# Side-chain changes in a minibinder against a DinB-like protein

The target is a DinB-like domain-containing protein from a Chloroflexota bacterium.

Target sequence: MCGLSAKSRRILTHERARGSRLAGSDVRASGVRHVHTNGAICAAVTLTVTEDPPDRPGWVSETIRLVARGTDEWRARLLARVEHASDADLASGSDDDWGIGQVAVHLLIVERGVTLIALRLAQGQEGGSTGQPRPAASAVTRPGISTLADKAAAALRRLRAEFPAEPDTGATARHPYYGELNCFGWLLTLPNHYDAHLRALEGGTVTAI

Starting binder sequence: SIEEGIEIAREGKDGLDEDADELNKQLEEHPENEKYWRKVQAGLFAGIATLVLLIIILQDKLDKQ

Predicted complex (target, then binder):
Amino acid sequence: MCGLSAKSRRILTHERARGSRLAGSDVRASGVRHVHTNGAICAAVTLTVTEDPPDRPGWVSETIRLVARGTDEWRARLLARVEHASDADLASGSDDDWGIGQVAVHLLIVERGVTLIALRLAQGQEGGSTGQPRPAASAVTRPGISTLADKAAAALRRLRAEFPAEPDTGATARHPYYGELNCFGWLLTLPNHYDAHLRALEGGTVTAI
Amino acid sequence: SIEEGIEIAREGKDGLDEDADELNKQLEEHPENEKYWRKVQAGLFAGIATLVLLIIILQDKLDKQ
Repeated sequence: MCGLSAKSRRILTHERARGSRLAGSDVRASGVRHVHTNGAICAAVTLTVTEDPPDRPGWVSETIRLVARGTDEWRARLLARVEHASDADLASGSDDDWGIGQVAVHLLIVERGVTLIALRLAQGQEGGSTGQPRPAASAVTRPGISTLADKAAAALRRLRAEFPAEPDTGATARHPYYGELNCFGWLLTLPNHYDAHLRALEGGTVTAI
Repeated sequence: SIEEGIEIAREGKDGLDEDADELNKQLEEHPENEKYWRKVQAGLFAGIATLVLLIIILQDKLDKQ
């Protein structure tokens, strides 16, 4: 989904000298990771529960509003970084080490694809797939990014207008990274996908989407 | 505070995202165990999705102060 290849993920994750505790592999988290497996999840759930899980009509529409606003804010952050990048920086990067231009094109194509999968699933239709776009650095242009941003924003506006009040939650499409997701599962990948790629550009840990 | 809750949730999500990356390596290297890994995958995403939603809710509350 996120466009980073398995090779790119291996390169970006070398600083984690431990394995994962998932498959019985030798996972030793950095000191920060030990804090966030069980304890952080419990704390997050507690904070969620102590905020009124609202007895309010329209929880569907509130979820859509929150996800759409978060996604609009992330896209604006991306576009601000594109605006401030030099033409050389936008053209920089390779197949195995993406520059800001490749990241921008990938994020915007994926946002539109994920948005439309979520809408189709909510309407009880086959979700389809987004593919895994891997834009070449040489194909990146400012007008191309602007066009893709407009298409992504339009898809999200269409989702907000057409998302059913009583969505189909049984229909699923397979996410290459997370498995079978219904419409809400797909929607929740939107802000996480932006977060992962923009933090990776800042030299952060590669996030798998 | 709300800000502390966001930081805790983000750190938890980052850890689960790293676990998901390792899971995908296991799926790639050991396809014979796919049924087991798909069950683990579902649990990981449930945790990730919960934390993403919590962060969004907390950020919305912070923005309204």

Every structure and effect described here comes from comparing computed models of the complex, and none is measured.

Round 1 applies G12F+Q59E+D60W to the starting binder, the initial baseline. G12 has no steady target contact, Q59 grazes target R69, and D60 forms salt bridges with target R65 and R69 while resting against L66. The change is predicted to hurt binding severely and is dropped. The variant cannot be placed confidently on the target. Losing the carboxylate beside the arginines is a plausible cause, although the mutations cannot be separated.

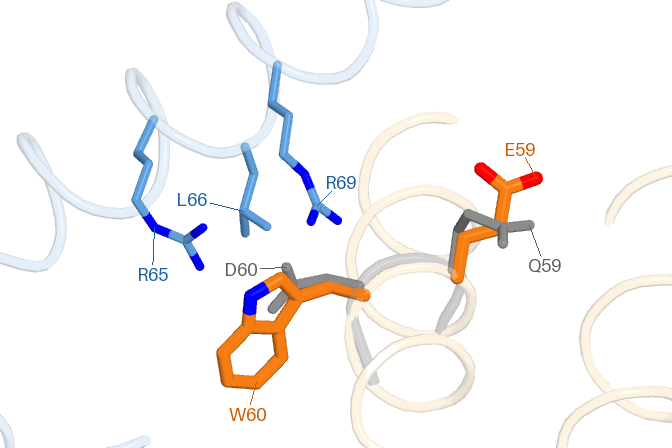
Binder mutations D60W and Q59E appear on the earlier pose by target R65, L66 and R69, with old side chains gray, new ones orange and target residues blue. In every panel, a dashed line is a polar contact in that particular model; only those that persist from model to model count as bonds in the text.

Round 2 tries G15Y, at a first-helix position with no steady target contact. The computed verdict is unchanged binding, and the baseline stands. The pose shifts, but tyrosine also finds no lasting partner, so its ring apparently adds nothing to the interface.

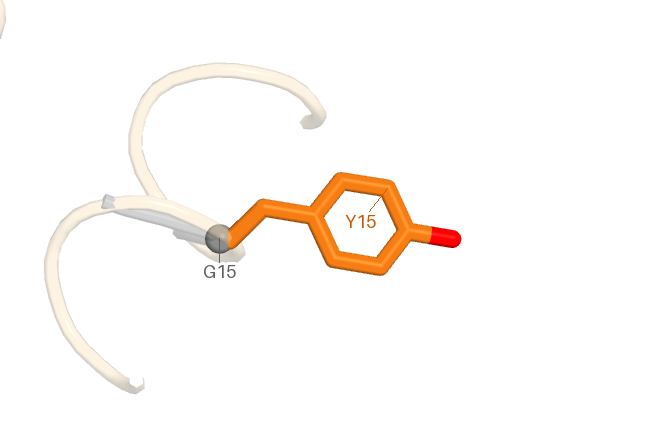
Binder mutation G15Y is shown with no target residue close enough to draw.

Round 3 makes A20M in the first helix, where alanine lies against Y177 in a target loop. The mutation is predicted to be strongly beneficial and enters the baseline. Methionine reaches both target Y177 and Y178, while binder I48 leaves Y178 as the pose adjusts. A long, flexible, nonpolar side chain probably covers these aromatic rings better than a methyl group can.

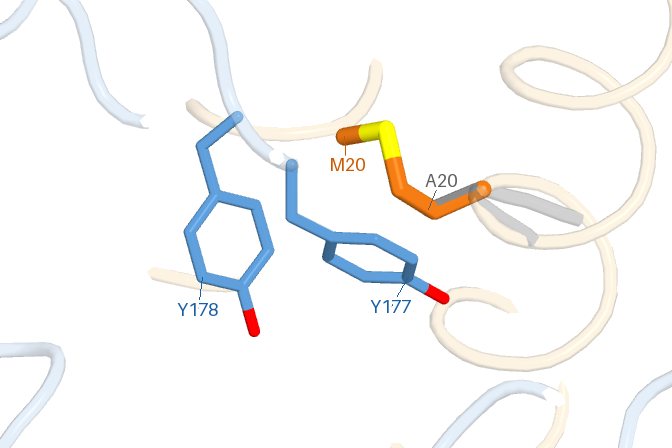
Binder mutation A20M is shown with target Y177 and Y178.

Round 4 combines Q41F+F45W+I56V in the second helix. Q41 hydrogen-bonds to the backbone of target Y177 and touches Y178, F45 sits against target Y178, L181, G185 and T189, and I56 meets target L66. In the prediction, this binder falls far below the baseline and is set aside. No reliable bound arrangement emerges. Tryptophan may fit the phenylalanine's site poorly, but either of the other mutations could be responsible.

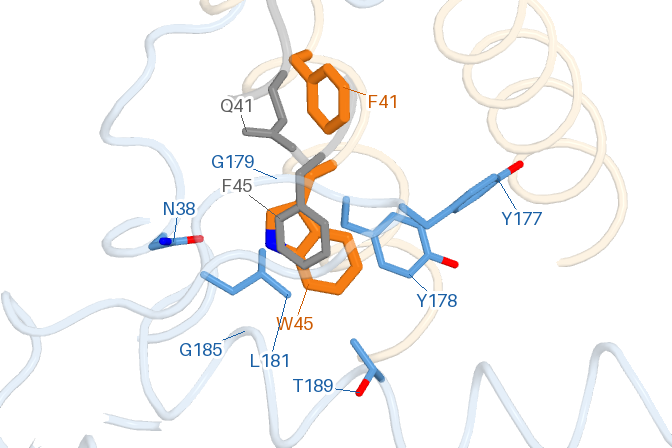
Binder mutations F45W and Q41F are shown with target N38, Y177, Y178, G179, L181, G185 and T189.

Round 5 tests I56L, replacing the isoleucine that touches target L66. The change is expected to help binding and is carried forward. Leucine keeps that contact and adds target V67 and P191, while binder A49 settles against target L188. Because the two side chains are isomers, the gain probably comes from shape: branching farther from the backbone seems to suit this nonpolar patch.

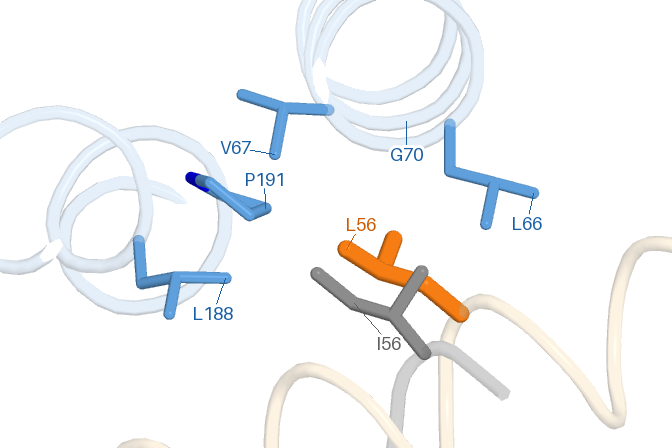
Binder mutation I56L is shown with target L66, V67, G70, L188 and P191.

Round 6 introduces N24Y+A42T+F45L. N24 touches target Y177 and hydrogen-bonds to its backbone, A42 has no steady partner, and F45 contacts target Y178, L181, G185 and T189. The predicted verdict is greatly reduced binding, so the baseline stays. Y24 only brushes target Y177, T42 meets target T48, and L45 no longer reaches target G185 or T189. The lost hydrogen bond and the less completely filled site may both contribute.

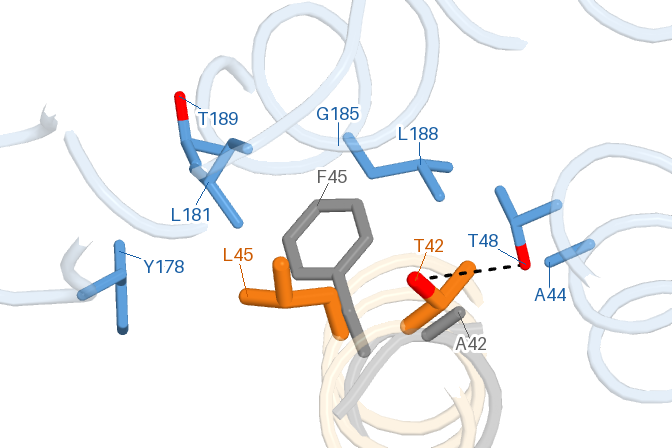
Binder mutations F45L and A42T are shown with target A44, T48, Y178, L181, G185, L188 and T189.

Round 7 makes Q41R, replacing the glutamine that bonds to the backbone of target Y177 and leans on Y178. The mutation is modelled as neutral for binding and is not adopted in this round. Arginine gives up the hydrogen bond and approaches the like charge of target R174, but still lies against Y178. Binder R38 moves away from R174, which may offset the cost.

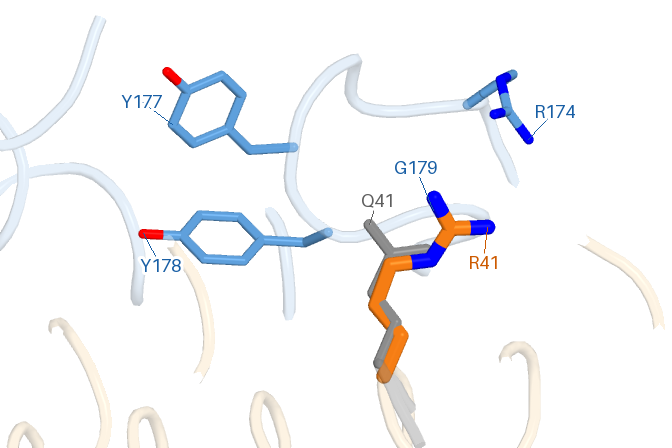
Binder mutation Q41R is shown with target R174, Y177, Y178 and G179.

Round 8 tries E22F+N24L+V52H. E22 grazes target I11, N24 touches and hydrogen-bonds to target Y177, and V52 rests on target N192. The binder is predicted to underperform the baseline by a wide margin and is discarded. F22 has no steady partner, L24 touches target Y177 without the hydrogen bond, and H52 meets target P191 and N192. Binder K13 and A49 lose their packing against target N192 and L188, respectively. The larger, polar histidine may disturb its neighbours, though its effect is not isolated.

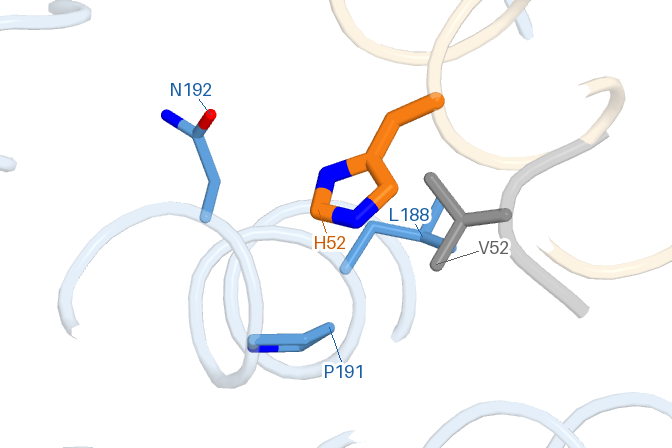
Binder mutation V52H is shown with target L188, P191 and N192.

Round 9 combines D17M+Q41R+L44V. D17 lightly touches target Y177, Y178 and N192, Q41 engages target Y177 and Y178, and L44 has no steady contact. The change is predicted to help binding, and all three mutations join the baseline. M17 lies against both tyrosines and makes a backbone hydrogen bond to Y177, R41 again touches target Y178 near R174, and V44 remains unengaged. Since Q41R alone is neutral, better nonpolar coverage by M17 is an attractive explanation, but no variant isolates it.

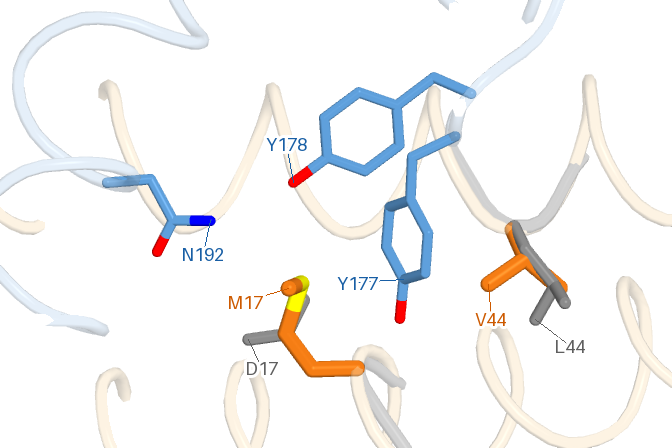
Binder mutations D17M and L44V are shown with target Y177, Y178 and N192.

Round 10 tests D21T, where aspartate hydrogen-bonds to target Y177 through both backbone and side chain. The computed verdict is unchanged binding, and D21 stays. Threonine preserves these bonds, although binder M17 loses its hold on Y177. Hydrogen bonding may matter more here than negative charge.

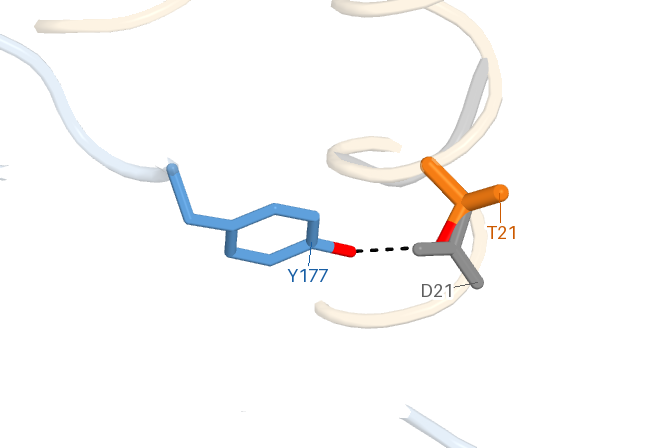
Binder mutation D21T is shown with target Y177.

Round 11 makes D14Q, replacing an aspartate salt-bridged to target R199. The mutation is expected to be neutral for binding and is not kept. Glutamine only skims R199. Binder R10 and M17 lose some packing, while binder V52 gains contact with target L188. Either that gain compensates or the salt bridge is worth little, as is common for ion pairs competing with water.

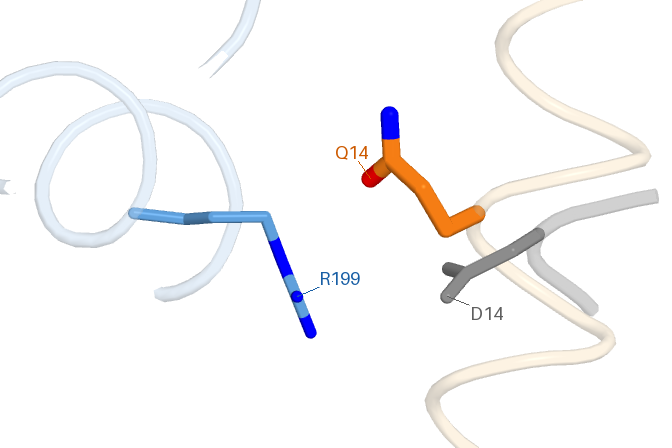
Binder mutation D14Q is shown with target R199.

Round 12 introduces K13H+R41L+D60Q. K13 touches and hydrogen-bonds to target N192 and pairs with D195, R41 lies on target Y178, and D60 bridges target R65 and R69. The modelled binder performs far worse than the baseline and is dropped. Its position on the target is uncertain, so new contacts cannot be assigned. Removing salt bridges from both binder helices at once is a likely reason, with each mutation's share unknown.

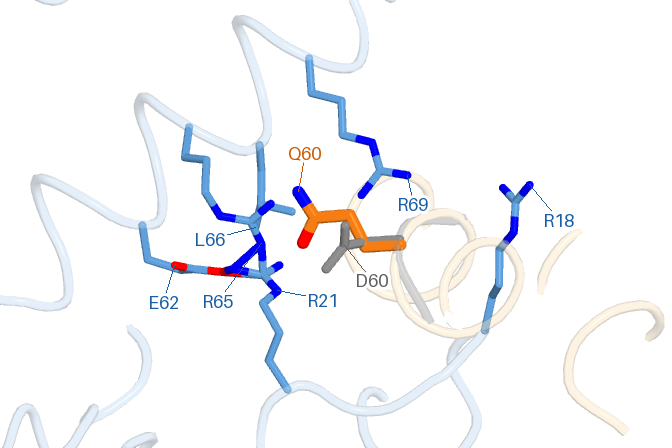
Binder mutation D60Q appears on the earlier pose with target R18, R21, E62, R65, L66 and R69.

Round 13 tries I57Y, at an isoleucine in marginal contact with target L66. The change is predicted to be neutral for binding, leaving the baseline in place. Tyrosine touches L66 just as lightly, suggesting that this position lies at the rim of the interface.

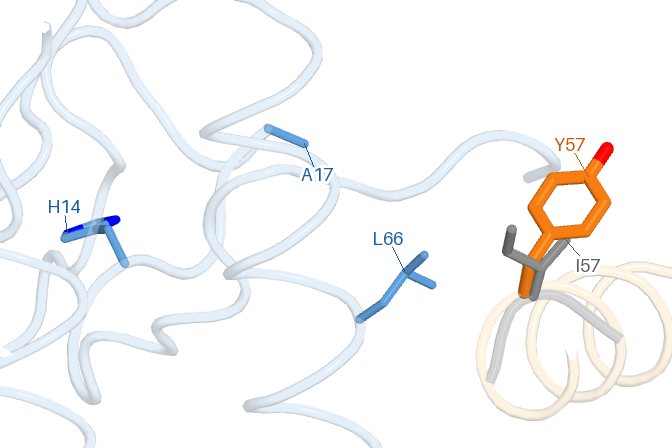
Binder mutation I57Y is shown with target H14, A17 and L66.

Round 14 makes I57H, at the same isoleucine beside target L66. The predicted verdict is unchanged binding, and I57 remains. Histidine also only grazes L66, while binder V52 picks up target P191. The position appears to tolerate aliphatic, aromatic and polar side chains alike.

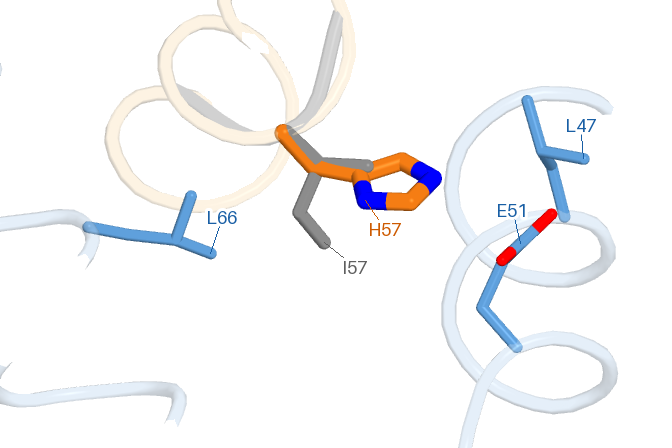
Binder mutation I57H is shown with target L47, E51 and L66.

Round 15 tests K64R, where lysine sits near the like charge of target R65. The mutation is computed to be neutral relative to the baseline and is not retained. Arginine leaves a positive charge beside R65, so the local electrostatics probably change little.

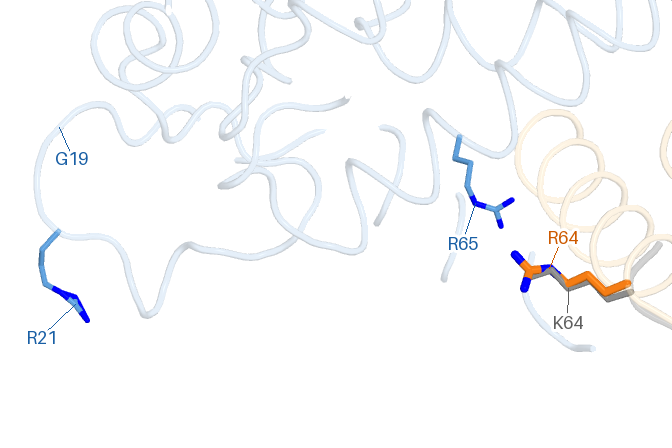
Binder mutation K64R is shown with target G19, R21 and R65.

Round 16 makes A49Q, replacing the alanine that rests on target L188. The binder is predicted to underperform the baseline, so A49 stays. Glutamine keeps the L188 contact, touches target N38 and hydrogen-bonds to its backbone and side chain. The pose shifts, adding contacts elsewhere but separating binder M17 from target Y178. The contacts alone do not explain the decline, although stripping water from the amide may cost more than its new bonds repay.

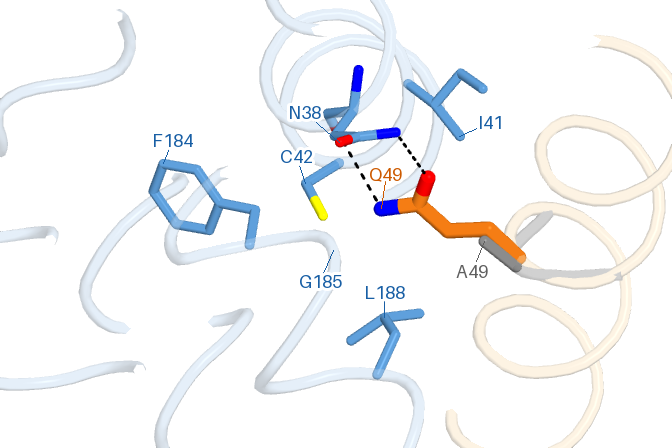
Binder mutation A49Q is shown with target N38, I41, C42, F184, G185 and L188.

The best design overall carries D17M+A20M+Q41R+L44V+I56L. It has a confidently modelled interface and is predicted to bind far better than the starting binder.

Final binder sequence: SIEEGIEIAREGKDGLMEDMDELNKQLEEHPENEKYWRKVRAGVFAGIATLVLLILILQDKLDKQ

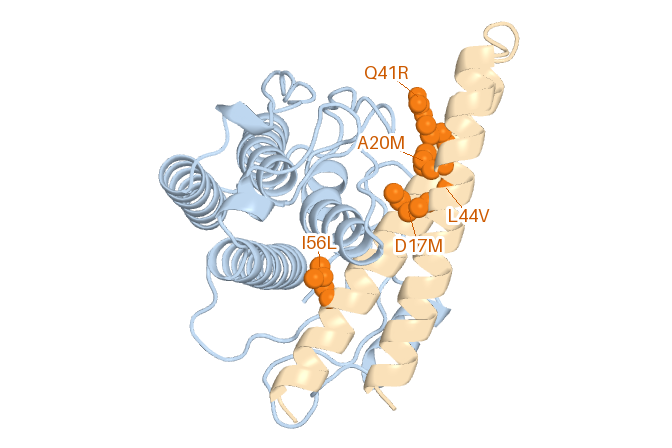
The whole final complex is shown with the target pale blue, the binder pale orange and the side chains that differ from the start as orange spheres.

The predictions favor a binder that covers target Y177 and Y178 with flexible nonpolar side chains, most clearly methionine at position 20 and possibly at 17, with hydrogen-bonding residues at 21 and 24. On the second helix, they favor leucine at 56 against target L66, V67 and P191, and small alanine over glutamine at 49 against target L188. Binder F45, V52 and the charged residues K13 and D60, which pair with target D195 and with R65 and R69 respectively, also appear worth keeping, although that evidence comes only from combined mutations.

Binder positions 14, 15, 21, 41, 57 and 64 accept the single substitutions tried with little predicted effect. The models argue against combinations that remove the charges at 13 and 60 or resize the residues at 45 and 52, and against adding polar bulk beside target L188, even when it brings new hydrogen bonds.